User: The target is the Streptococcus transcobalamin-like C-terminal domain-containing protein.

Target sequence: MKKMLKPVILASSLFLLAACAKDDANKKPEADEVKVTVSVKPEGEKADKKEVIVDQDDSVLEALDEAFDVEDDNGFVTEIEGHKQDPAKNLYWMYKVNGKMANKGAEENIVKDGDKIEFYQEVSN

Starting binder: MEEIEKRMPDIEAKIREKFPDPEEAKHQSNAVPPMVNYYGLEAILKLSNDEIVERLVKFVEEMNQ

The predicted pose of the binder on its target:
Amino acid sequence: MKKMLKPVILASSLFLLAACAKDDANKKPEADEVKVTVSVKPEGEKADKKEVIVDQDDSVLEALDEAFDVEDDNGFVTEIEGHKQDPAKNLYWMYKVNGKMANKGAEENIVKDGDKIEFYQEVSN
Amino acid sequence: MEEIEKRMPDIEAKIREKFPDPEEAKHQSNAVPPMVNYYGLEAILKLSNDEIVERLVKFVEEMNQ
Repeated sequence: MKKMLKPVILASSLFLLAACAKDDANKKPEADEVKVTVSVKPEGEKADKKEVIVDQDDSVLEALDEAFDVEDDNGFVTEIEGHKQDPAKNLYWMYKVNGKMANKGAEENIVKDGDKIEFYQEVSN
Repeated sequence: MEEIEKRMPDIEAKIREKFPDPEEAKHQSNAVPPMVNYYGLEAILKLSNDEIVERLVKFVEEMNQ
């Protein structure tokens, strides 16, 4: 039995799996990932901050949901970690990226490596 | 947000015209900052003041359901 060819039968089974896996080139290597920081500050409480690794094409909303327990309505964040908005009091979850007010909705804003994302509750007056 | 603040007197006047109840008009006006945060400032700045008020009413309705 040749030492280079004995795994061929097992490799044939692997080749069938590899052919199916090629169809599934849906898994991305780490090179297609980014690391971001997500901070959450409920009204009247201290901020909680986490670093997360997400896909390079993930949204701010997806990064938030990876780090914290989030509820949304059509992509608009309504609750984080049990802290609900209160529209009757104009108390909403707002966010900044790198210290600047966001120019897009959280679901449409794609993260970049090293982004510092801050969600906070604020009563609008 | 400075540009929106400059436009606010006219926006508020249009809100008061649409909502005769002063409490409702104030509630609508106070929802402008979270609405801007929801849609994004660049998108809101492209709108006329009439369009901003229509978008605001829709935002408040969605949020209070």

Advisor: Every structure and effect here is a prediction, with no binding measurements behind it.

User: The first mutant has N to T at position 30 and M to E at position 63. What happens?

Advisor: Binder N30 makes a backbone hydrogen bond to target S124 and touches N125, while M63 rests on target F76, P87 and Y92. The calculation strongly disfavors the pair. No reliable pose emerges, perhaps because a charge suits that nonpolar patch poorly.

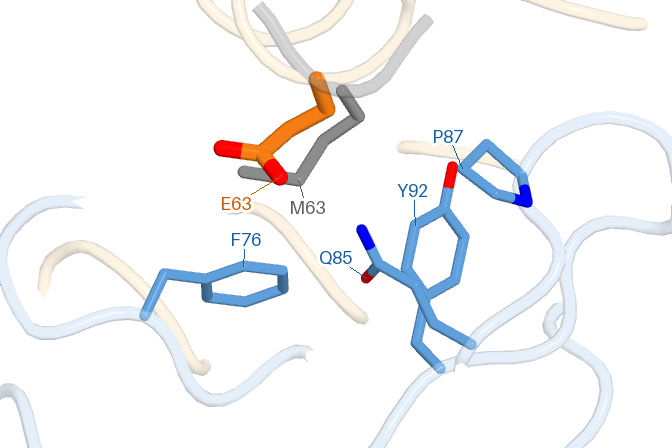
M to E at position 63, with the old side chain gray, the new one orange, and target F76, P87 and Y92 blue. Dashes in these pictures mark polar contacts in a single prediction; some don't hold up in repeat predictions, and the text doesn't count them.

User: What about N to L at position 30 with N to G at position 37?

Advisor: N30 meets target S124 and N125, and N37 lies against target M94. This is a predicted loss. The binder's placement is uncertain, and glycine may loosen its second helix.

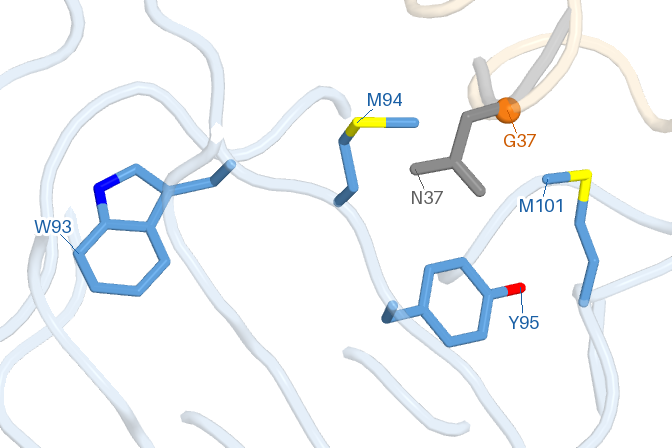
N to G at position 37, overlaid on the parent pose near target M94 and Y95.

User: And N to H at position 37 with N to Y at position 64?

Advisor: These asparagines touch target M94 and P87, respectively. The predicted loss is large. Bulkier rings may fit badly, though there is no dependable pose to check.

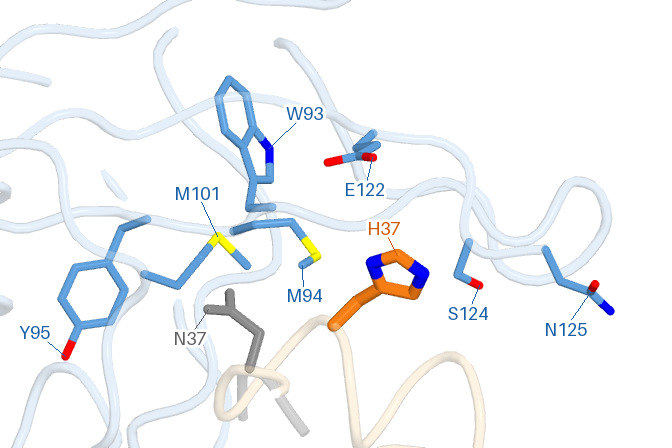
N to H at position 37, near target M94, Y95 and M101.

User: How do L to T at position 41 and E to F at position 42 fare?

Advisor: Both sit in the binder's third helix and only graze target N103. The mutant is disfavored by the calculation. Its pose is unresolved, and such faint original contacts do not explain why.

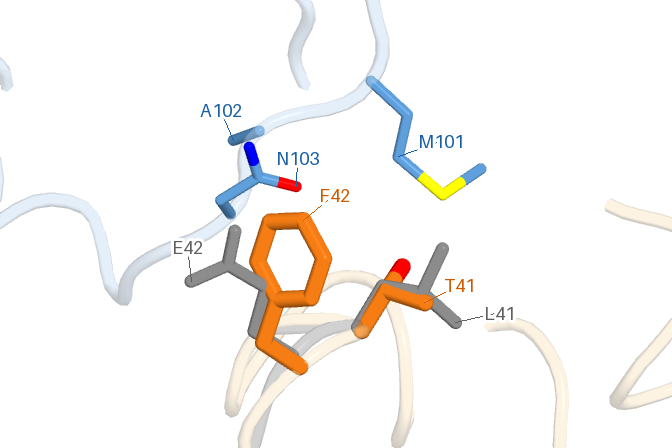
L to T at position 41 and E to F at position 42, overlaid on the parent pose near target N103.

User: Suppose N to T at position 30 comes with G to N at position 40.

Advisor: N30 contacts target S124 and N125, while G40, in a loop, brushes target N103 and K104. A large loss is predicted, without a trustworthy pose. Threonine's branching may strain the helix, or the loop may need glycine's flexibility.

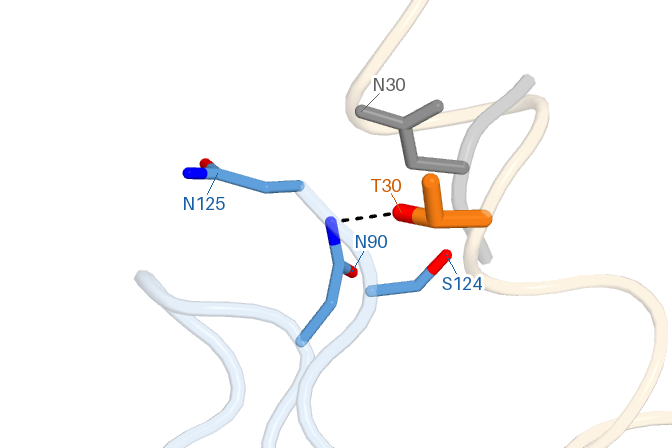
N to T at position 30, beside target S124 and N125.

User: What of G to E at position 40 with M to L at position 63?

Advisor: G40 skims target N103 and K104, and M63 covers target F76, P87 and Y92. These mutations are strongly disfavored, leaving the placement unclear. Leucine is still nonpolar, so its shape or the missing glycine could be responsible.

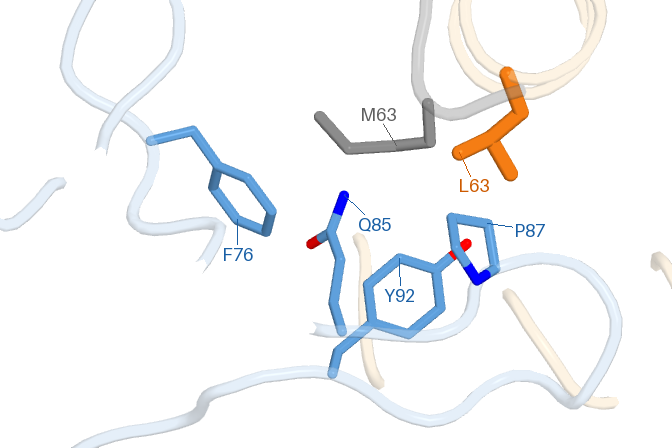
M to L at position 63, overlaid on the parent pose near target F76, P87 and Y92.

User: And P to R at position 33 with F to Y at position 59?

Advisor: P33 hardly reaches target M94 and S124, whereas F59 presses against target F76 and Y92. The result is a large predicted loss. With no firm pose, an awkward fit for the arginine or the added hydroxyl is only a guess.

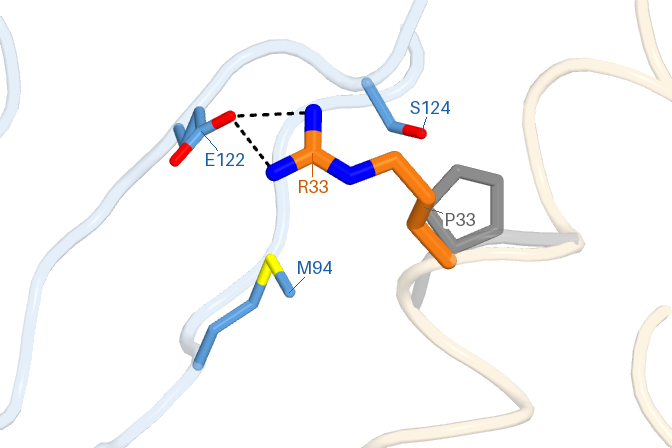
P to R at position 33, near target M94, E122 and S124.

User: What follows from L to R at position 41 and F to V at position 59?

Advisor: L41 lightly touches target N103, and F59 meets the rings of target F76 and Y92. The calculation strongly disfavors this mutant and cannot place it reliably. Valine is plausibly too short to reach both rings.

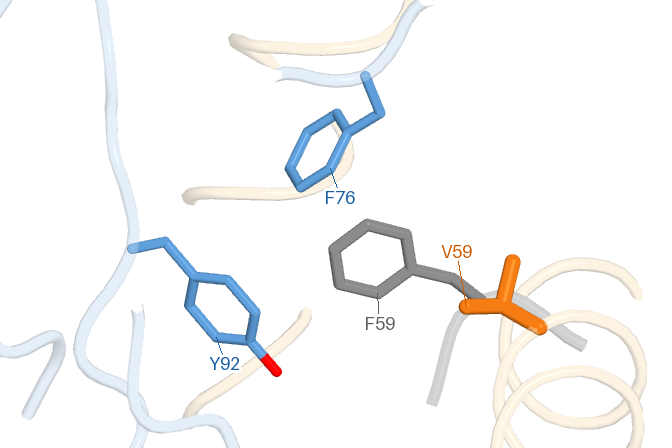
F to V at position 59, overlaid on the parent pose beside target F76 and Y92.

User: How about Y to R at position 38 with F to H at position 59?

Advisor: Both original rings lean on target F76, and F59 also on target Y92. A large predicted loss follows. No convincing pose forms, possibly because both replacements are too polar for this aromatic surface.

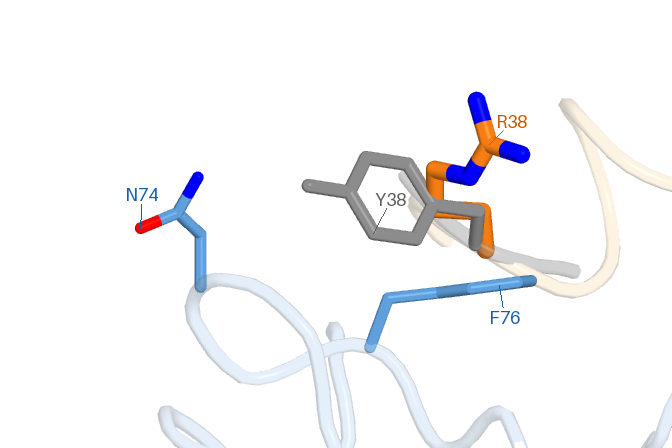
Y to R at position 38, near target N74 and F76.

User: And A to N at position 31 with M to R at position 63?

Advisor: A31 just reaches target N90, while M63 lies on target F76, P87 and Y92. The pair is disfavored by the calculation, and its pose is uncertain. Methionine may suit this patch best, though it is never mutated alone.

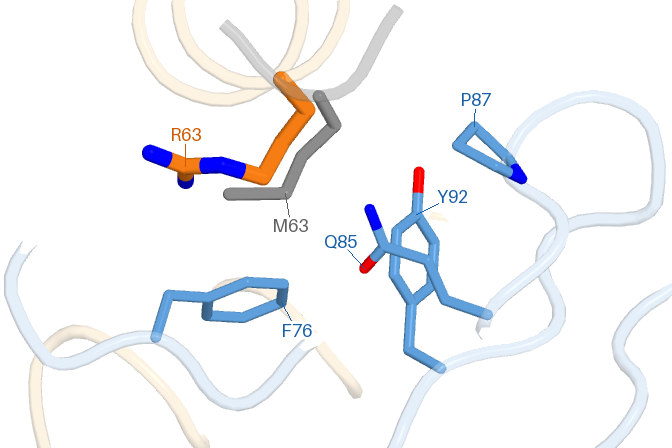
M to R at position 63, near target F76, P87 and Y92.

User: What about Y to M at position 38 with F to W at position 59?

Advisor: Y38 touches target F76, and F59 touches target F76 and Y92. The predicted gain is large, and this mutant becomes the parent sequence.

The binder shifts, and M38 nestles among target F76, V77, W93, M94, Y95 and F119, with a hydrogen bond between its backbone and that of target A106. W59 keeps both aromatic contacts and adds a hydrogen bond to target D73. Elsewhere, binder Q28 hydrogen-bonds to the target's P87 backbone, A31 meets target Y92 and M35 meets target F76, while M63 leaves those two rings.

Flexible methionine probably enters a hydrophobic pocket that tyrosine cannot, and tryptophan offers both a broad ring and a hydrogen-bond donor. Neither mutation can take the credit alone.

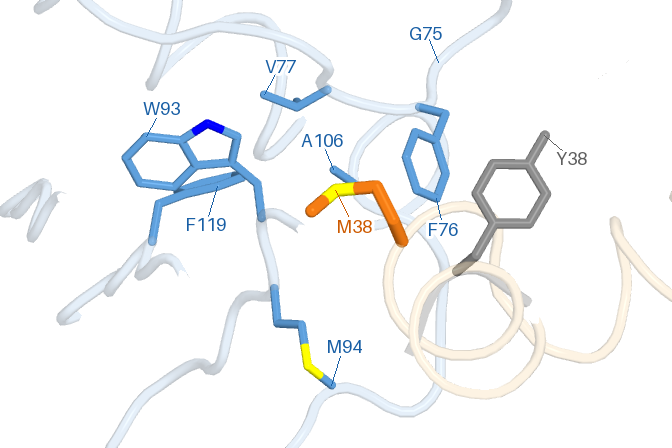
Y to M at position 38, with target F76, V77, W93, M94 and F119.

User: What do M to L at position 38 and R to L at position 55 do?

Advisor: M38 occupies that pocket, and R55 grazes target N74. Against the new parent sequence, the calculation strongly disfavors them. L38 retains only target W93, and L55 has no lasting contact. Binder H27, Q28 and M35 lose contacts, although L41 and E42 gain backbone hydrogen bonds to target N103. Branched leucine may not reach as deeply as methionine.

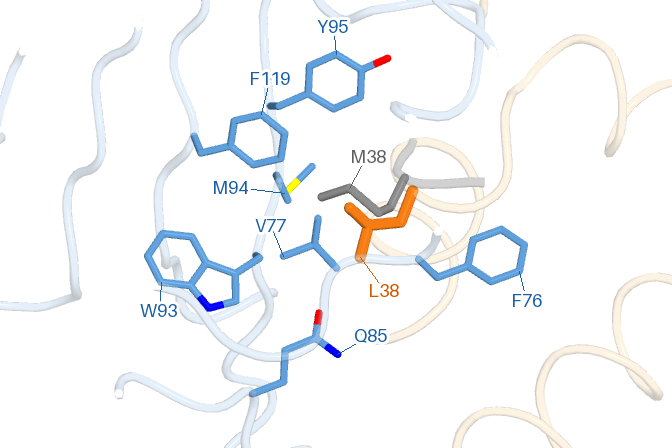
M to L at position 38, with target F76, W93 and F119.

User: And P to I at position 34 with M to I at position 38?

Advisor: P34 rests on target Y92 and S124, and M38 sits in the target pocket lined by W93 and F119. This brings a large predicted loss and no reliable pose. Branching may again hinder pocket entry, or removing proline may reshape the helix.

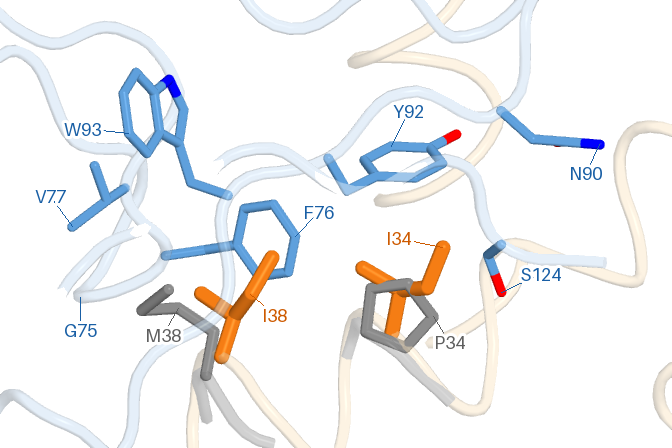
P to I at position 34 and M to I at position 38, overlaid on the parent pose near target F76, Y92 and W93.

User: How does M to Q at position 35 fare with K to W at position 58?

Advisor: M35 contacts target F76, and K58 forms a salt bridge with target D73. The mutant is strongly disfavored by the calculation. Q35 only brushes F76, and W58 finds no steady partner. Binder Q28 and W59 lose their hydrogen bonds and Y39 leaves target G75, while L41 and E42 gain backbone bonds to target N103. Losing both nonpolar packing and charge pairing is the likely cause.

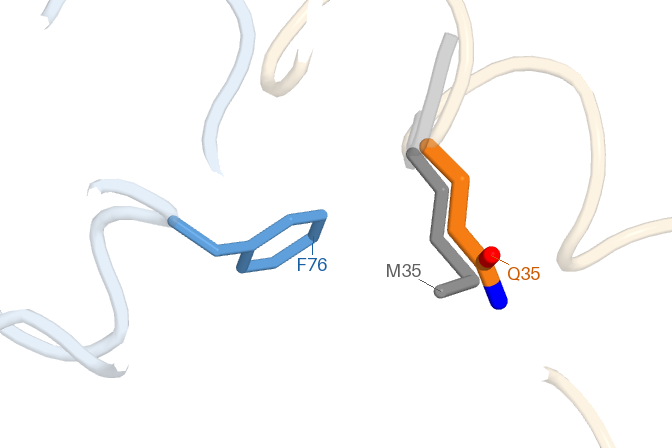
M to Q at position 35, beside target F76.

User: What about H to F at position 27 with A to Y at position 31?

Advisor: H27 lies along target A88, K89 and N90, hydrogen-bonding to N90 and the backbone of P87 and A88. Binder A31 touches target Y92. The calculation gives a large loss, with no settled pose. Phenylalanine cannot make histidine's side-chain hydrogen bonds, which may matter, and tyrosine may crowd Y92.

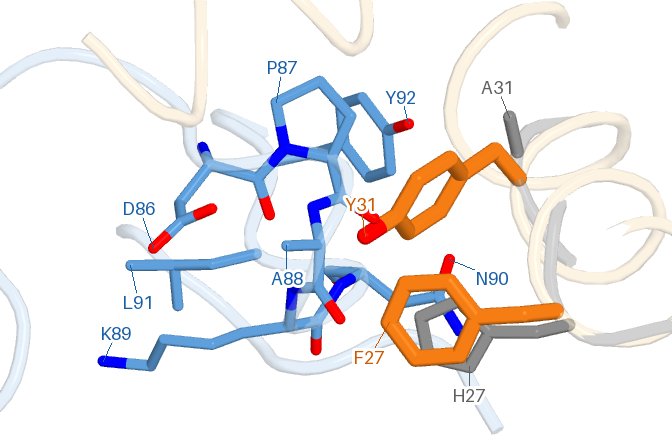
H to F at position 27 and A to Y at position 31, overlaid on the parent pose near target P87, A88, N90 and Y92.

User: And Y to L at position 39 with A to V at position 43?

Advisor: Y39 hydrogen-bonds to the target's D73 backbone and contacts G75 and F76, while A43 scarcely reaches target E108. This mutant is favored by the calculation and becomes the parent sequence.

L39 keeps the G75 and F76 contacts without the hydrogen bond, and V43 rests against E108. Binder P34 gains target F76, N37 gains target Y95, and L41 forms a backbone hydrogen bond with target N103, while V60 leaves target P87. The pair may let the second and third helices settle more snugly on the target.

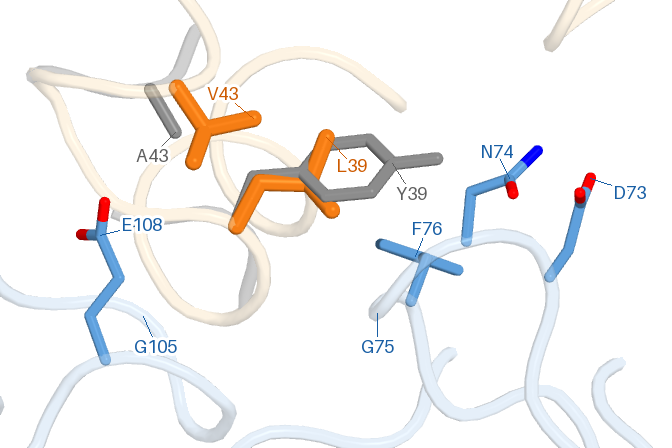
Y to L at position 39 and A to V at position 43, near target D73, G75, F76 and E108.

User: Which design comes out best overall?

Advisor: The current parent sequence does, carrying M38, L39, V43 and W59 for a large predicted gain over the start, with a confidently modelled interface.

Final binder: MEEIEKRMPDIEAKIREKFPDPEEAKHQSNAVPPMVNMLGLEVILKLSNDEIVERLVKWVEEMNQ

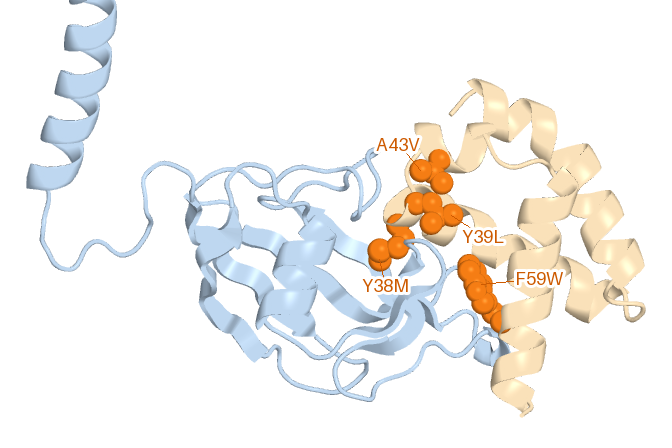
The whole final complex, with the target pale blue, the binder pale orange and the mutated side chains as orange spheres.

User: What does this target want from a binder?

Advisor: The predictions favor a slender, flexible methionine at binder position 38, reaching among target F76, V77, W93, M94, Y95 and F119. Around it, they favor nonpolar cover for target F76 and Y92, supplied by a small A31 along with P34, M35, L39 and a broad W59.

At the edges, they favor polar partners: H27 and Q28 for the target stretch from P87 to N90, N30 and N37 for target S124 and Y95, and a positive K58 plus W59's ring nitrogen for target D73.

Since the mutations all come in pairs, individual preferences remain inferences. The predictions argue against branched or charged residues at 38, smaller ones at 59, bulk at 31, polarity at 35, and giving up the hydrogen bonds at 27 or the salt bridge at 58.